Q: The target is a PqqD family protein from Algihabitans albus, or possibly one domain of it: MKGRPRYVRNPEVVLTTVGGQFVLVLEAGARSYSLDPIASGIWRLLETPACSAEIFEALADAFPDEPPDQIAEDSAAVLGDLMAAGLVREA

The starting binder is a nanobody, numbered sequentially along its chain: QVKLEESGGGLVQAGGSLRLSCAASERTLSKYNFAWFRQAPGAEREFVAVIGRHFDFSYYADSVKGRFTISRDNAKVTVYLQMNNLKREDTAVYFCAVGNPSIIEIDADAADYWGQGTQVTVSS

A: Every structure and binding outcome here is a prediction from modeled complexes, not a measurement.

Q: Does the I106L variant bind more tightly or more loosely than the starting design?

A: More tightly, by prediction, so it becomes the template, the design that further substitutions build on. In the binder's CDR3, Ile106 packs against the target's strand residue Ser32 and makes a backbone hydrogen bond with it. Leucine keeps both and also reaches target Tyr33 and Ser34, although binder Asp107 stops packing on Ser32. Branching farther from the backbone probably lets leucine cover more of this strand.

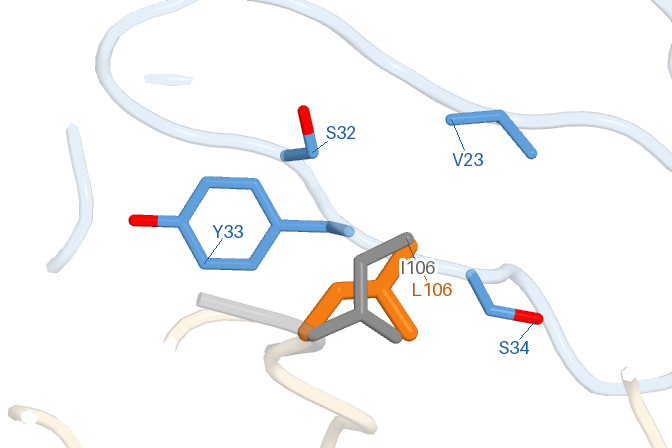
I106L beside target Ser32, Tyr33 and Ser34, with the old side chain gray, the new one orange and target residues blue. These views use one predicted model apiece and draw its polar contacts as dashes; the discussion ignores those that don't recur across predictions.

Q: If we swap in H54R and F55Y, does the binder hold on any differently?

A: Yes, it is predicted to hold on better, and both enter the template. In CDR2, Arg54 replaces histidine's hydrogen bond to target Asp74 with a salt bridge and adds packing on Gln70. Tyr55 keeps phenylalanine's contacts with target Pro37, Ile38 and Glu66, trades Phe63 for Ile71, and hydrogen-bonds to Asp74. A positive charge and a hydroxyl both plausibly suit that helix aspartate, but their contributions cannot be separated here.

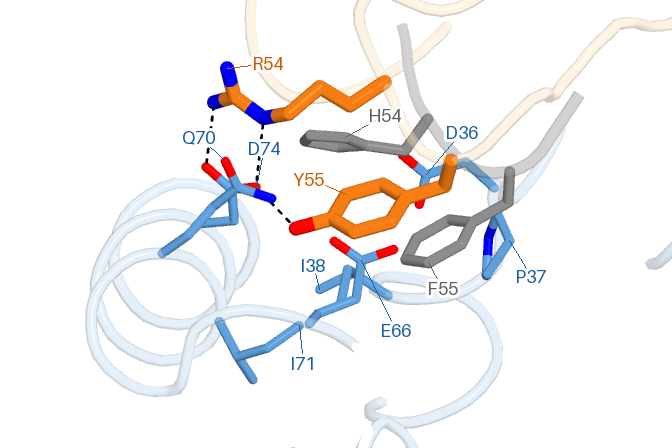
H54R and F55Y near target Pro37, Ile38, Gln70, Ile71 and Asp74.

Q: Is the binder worse than the template after Y55G and F57Y?

A: Yes, predicted binding is far worse, and neither is kept. Glycine has no side chain to replace Tyr55's contacts, and binder Arg54 loses target Gln70. Also in CDR2, Tyr57 retains phenylalanine's packing on target Leu35, Asp36 and Pro37 while adding hydrogen bonds to Ser34 and the Leu35 backbone. The missing ring at 55 is the likelier cause.

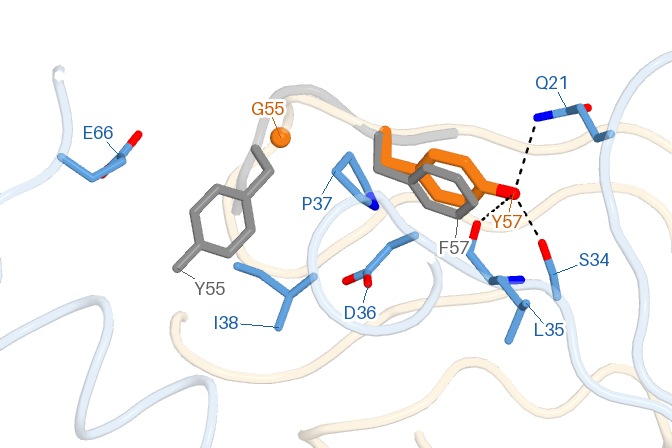
Y55G and F57Y by target Ser34, Leu35, Pro37 and Ile38.

Q: Does N100M make binding tighter or looser?

A: Looser in the prediction, so Asn100 stays. This CDR3 residue only grazes target Asp81, and methionine finds no lasting contact. Some nearby contacts appear, but binder Ser102 stops packing on Asp81 and Leu106 loses target Tyr33, suggesting that the loop settles less favorably.

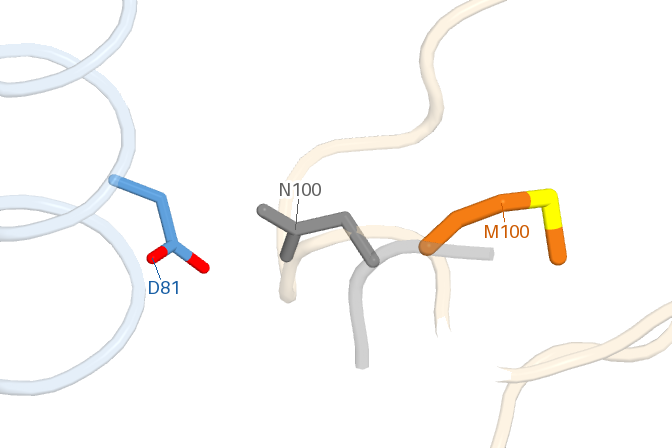
N100M near target Asp81.

Q: Does F57Y alone change the binder's hold?

A: Yes, the predicted hold is far better, and Tyr57 joins the template. The ring still lies against target Leu35, Asp36 and Pro37, and now meets Gln21. The added hydroxyl allows hydrogen bonds to target Ser34 and the Leu35 backbone, apparently satisfying polar groups that phenylalanine could not. This also points to Y55G as the source of the earlier pair's loss.

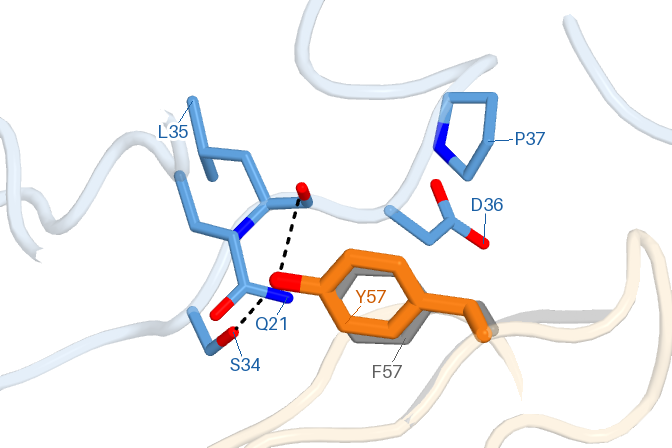
F57Y among target Gln21, Ser34, Leu35, Asp36 and Pro37.

Q: Is it a worse binder with Y57R and L106P?

A: Yes, far worse by prediction, and the template stands. No reliable pose emerges, so explanations are inferences. Arginine removes the ring lying on target Leu35 through Pro37, while proline lacks the backbone NH that could help pair position 106 with target Ser32. Either could be responsible.

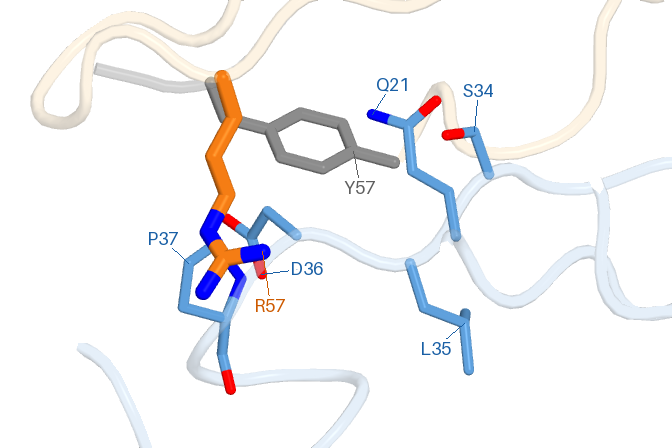
Y57R laid onto the earlier design's pose, near target Ser34, Leu35, Asp36 and Pro37.

Q: Is binding tighter or looser with S102A?

A: It is predicted to be much looser, so serine remains. In CDR3, Ser102 sits against the target's helix at Ala77, Val78 and Asp81, hydrogen-bonding to the aspartate. The alanine variant cannot be placed with confidence. Since only a hydroxyl is removed, that bond is probably important.

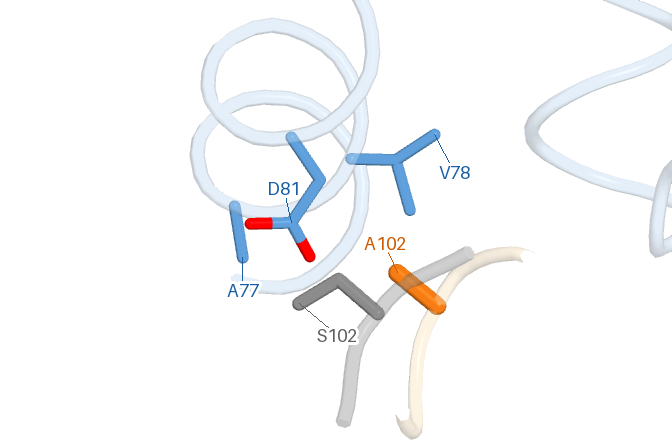
S102A facing target Ala77, Val78 and Asp81.

Q: If we swap in P101M, does the hold change?

A: Yes, it weakens greatly in the prediction, and the variant is dropped. Binder Pro101 has no steady contact with the target and the variant's pose is uncertain, so contacts do not explain this. Proline's rigidity may help shape CDR3.

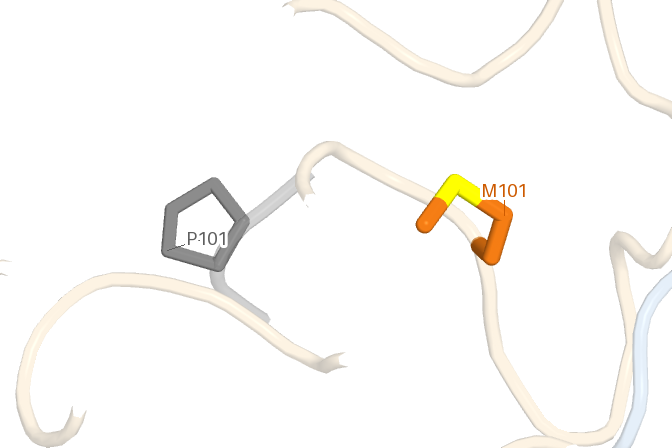
P101M laid onto the earlier design's pose, with no target residue close enough to draw.

Q: Does R54S leave a worse binder?

A: Yes, predicted binding is worse, so Arg54 stays. Serine loses the salt bridge to target Asp74 and the packing on Gln70, and binder Tyr57 slips off target Gln21. A short, neutral side chain seems unable to replace arginine's reach and charge.

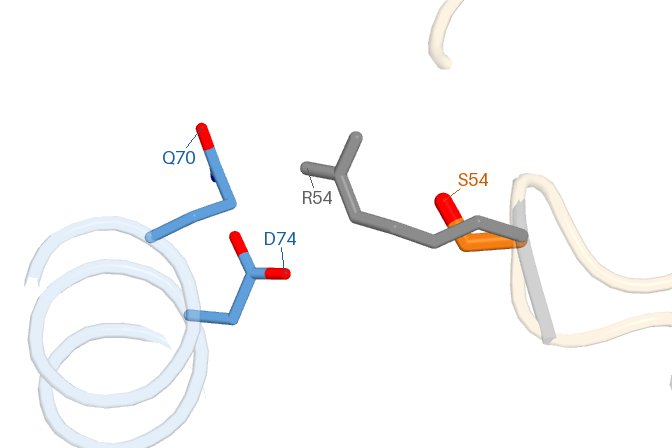
R54S near target Gln70 and Asp74.

Q: Does the Y55R variant bind more tightly or more loosely?

A: Much more loosely, by prediction, and it is set aside. Binder Tyr55 packs among target Pro37, Ile38, Glu66 and Ile71 and bonds to Asp74, whereas arginine yields no dependable pose. Despite the nearby acids, this partly hydrophobic site seems to need a ring more than a charge.

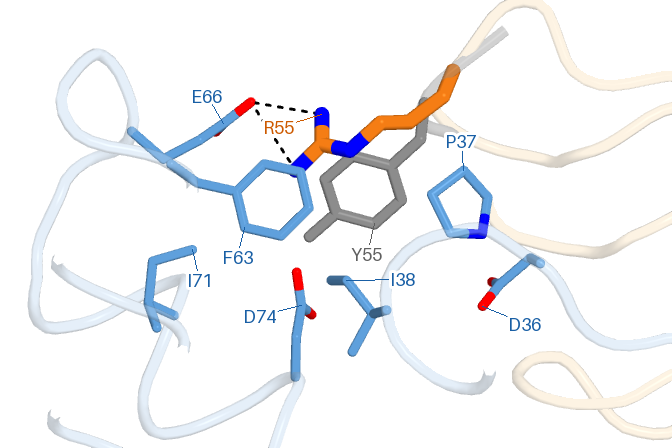
Y55R among target Pro37, Ile38, Glu66, Ile71 and Asp74.

Q: Does the binder hold on differently with Y57K?

A: Yes, it is predicted to lose much of its hold, so Tyr57 remains. The model cannot settle on a placement. Flexible lysine probably cannot reproduce the flat packing on target Leu35 through Pro37 together with the two hydrogen bonds, even with acidic Asp36 nearby.

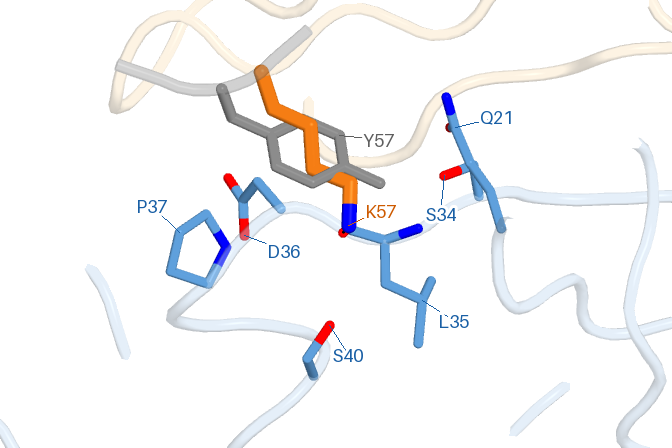
Y57K by target Ser34, Leu35, Asp36 and Pro37.

Q: Is the binder worse after N100D?

A: Yes, far worse in the prediction, and asparagine is retained. Asn100's contact with target Asp81 disappears, plausibly through repulsion between two acids. Farther away, binder Ser58, Tyr59 and Asp107 lose contacts with target Gln21, Val18 and Arg31, respectively. As methionine also fared worse, a small, neutral, polar residue seems best suited here.

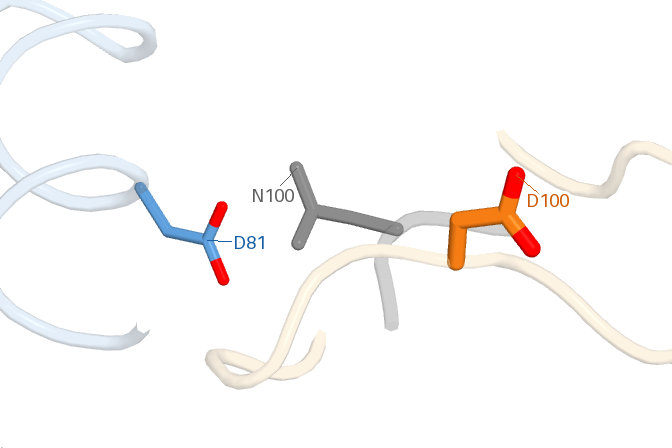
N100D near target Asp81.

Q: Does L106T tighten or loosen binding?

A: It is predicted to loosen it greatly, so Leu106 stays. Leucine spans target Ser32 through Ser34, while the threonine variant has no trustworthy pose. Threonine branches next to the backbone like the original isoleucine, but is smaller and more polar, so it probably covers the strand poorly.

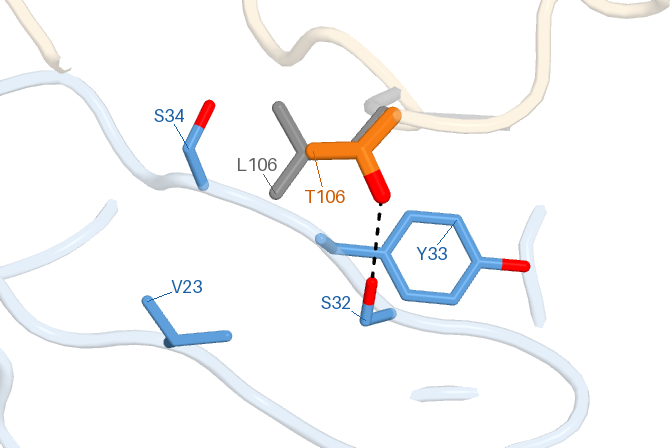
L106T beside target Val23, Ser32, Tyr33 and Ser34.

Q: If we swap in Y59R and D107Y, is the hold any different?

A: Yes, the predicted hold is far weaker, and neither is adopted. In CDR2, Tyr59 covers target Val18, Gln21, Val23 and Ser34. In CDR3, Asp107 lies against target Arg31 and hydrogen-bonds to the Ser32 backbone. The variant's placement is unresolved, and either putting a charge on the valines or removing the acid beside Arg31 could be costly.

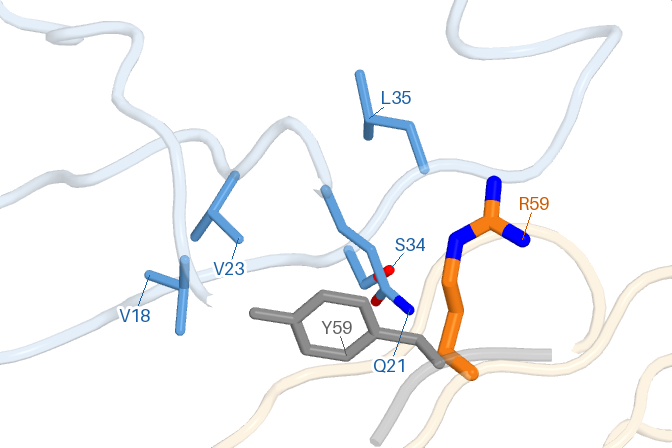
Y59R near target Val18, Gln21, Val23 and Ser34.

Q: Do R54L and Y55W make a worse binder?

A: Yes, predicted binding is worse, and the template is unchanged. Leu54 touches target Ile38 in place of Gln70 and Asp74. Trp55 keeps target Pro37 and Glu66 and gains Phe63, but loses Ile38, Ile71 and Asp74. Both positions give up their bonds to Asp74, a likely cost that cannot be assigned to either alone.

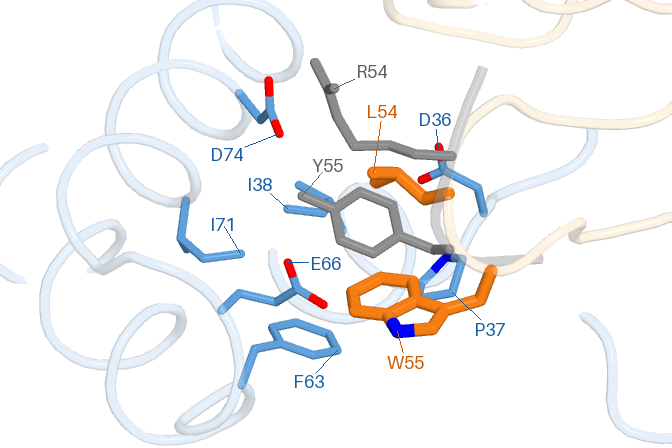
R54L and Y55W near target Pro37, Ile38, Phe63, Glu66 and Asp74.

Q: With Y55R and D109N, is binding tighter or looser?

A: Far looser by prediction, so neither is kept. No convincing pose forms. In CDR3, Asp109 only brushes target Arg31, whereas Tyr55 has many contacts. Y55R alone already causes a large predicted loss, leaving D109N's own effect unknown.

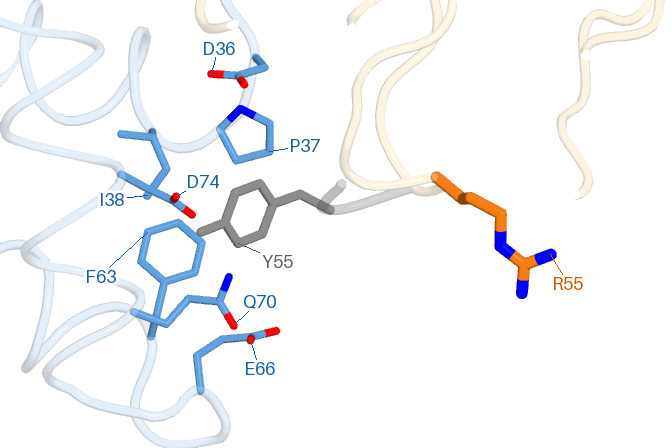
Y55R laid onto the earlier design's pose, near target Pro37, Ile38, Glu66 and Asp74.

Q: Does S58N change the hold?

A: Not really; the predicted hold is about the same, and the template keeps serine. Both residues at this CDR2 position hydrogen-bond to target Gln21 through their backbone, which likely explains why the side chain matters little.

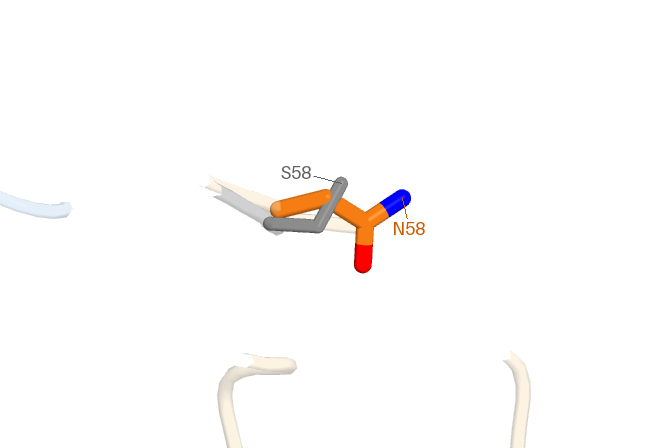
S58N, with no target residue close enough to draw.

Q: Is the binder worse after Y55V?

A: Yes, it is predicted to bind far worse, so tyrosine stays. The pose becomes uncertain. Valine is hydrophobic, but probably too short to span target Pro37, Ile38 and Ile71, and it has no hydroxyl for Asp74.

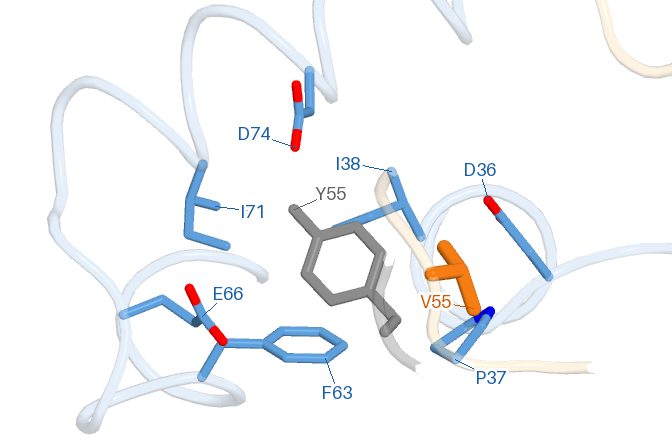
Y55V laid onto the earlier design's pose, near target Pro37, Ile38, Ile71 and Asp74.

Q: Does Y55K bind more tightly or more loosely?

A: Much more loosely in the prediction, with no credible pose, and it is discarded. Like arginine, lysine offers a charge to the target's acids but presumably cannot replace the ring's packing on Pro37 and Ile38.

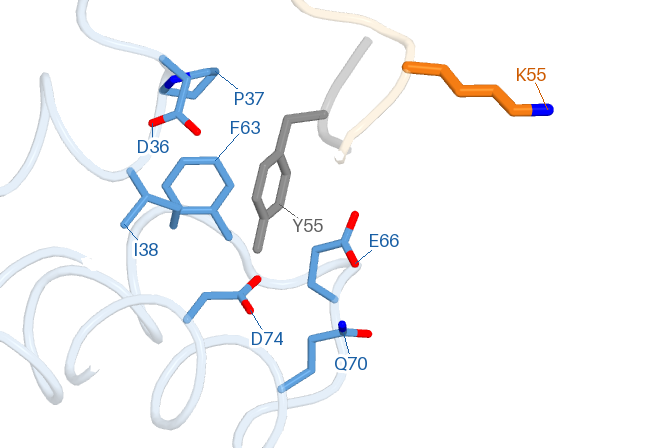
Y55K laid onto the earlier design's pose, near target Pro37, Ile38, Glu66 and Asp74.

Q: Which design is best overall?

A: The template carrying H54R, F55Y, F57Y and I106L, which has a confidently modeled interface and is predicted to bind far better than the start: QVKLEESGGGLVQAGGSLRLSCAASERTLSKYNFAWFRQAPGAEREFVAVIGRRYDYSYYADSVKGRFTISRDNAKVTVYLQMNNLKREDTAVYFCAVGNPSIIELDADAADYWGQGTQVTVSS

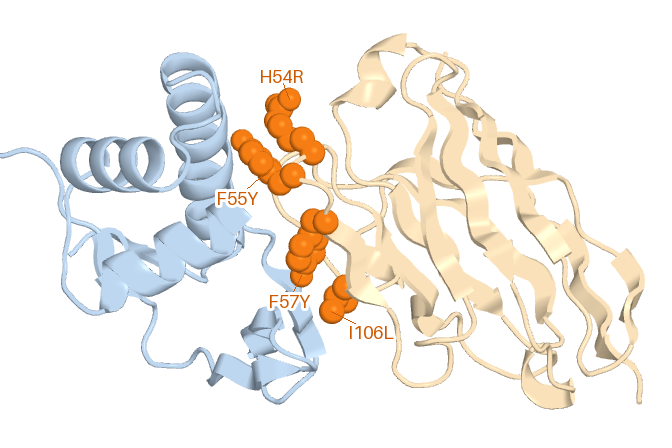
The final complex, with the target pale blue, the binder pale orange and side chains that differ from the start as orange spheres.

Q: What does this target want from a binder?

A: In CDR2, the predictions favor tyrosines at 55 and 57, each combining ring packing around target Pro37 with hydrogen bonds, to Asp74 from 55 and to Ser34 and the Leu35 backbone from 57. They favor arginine at 54 for its salt bridge to Asp74, which binder Arg53 also engages. Binder Tyr59 covers the target's strand valines, while position 58 accepts serine or asparagine.

In CDR3, the backbones of residues 104 and 106 pair with target Ser34 and Ser32, and leucine is the favored side chain at 106. Binder Ile103 packs on target Tyr33, Asp81 and Leu82, and Asp107 meets Arg31, though neither was varied alone. The predictions also favor Ser102's hydroxyl against target Asp81, with Asn100 and Pro101 retained. They argue against small or positively charged residues at 55, a positive charge at 57, an acid or methionine at 100, threonine at 106, and giving up the bonds to target Asp74.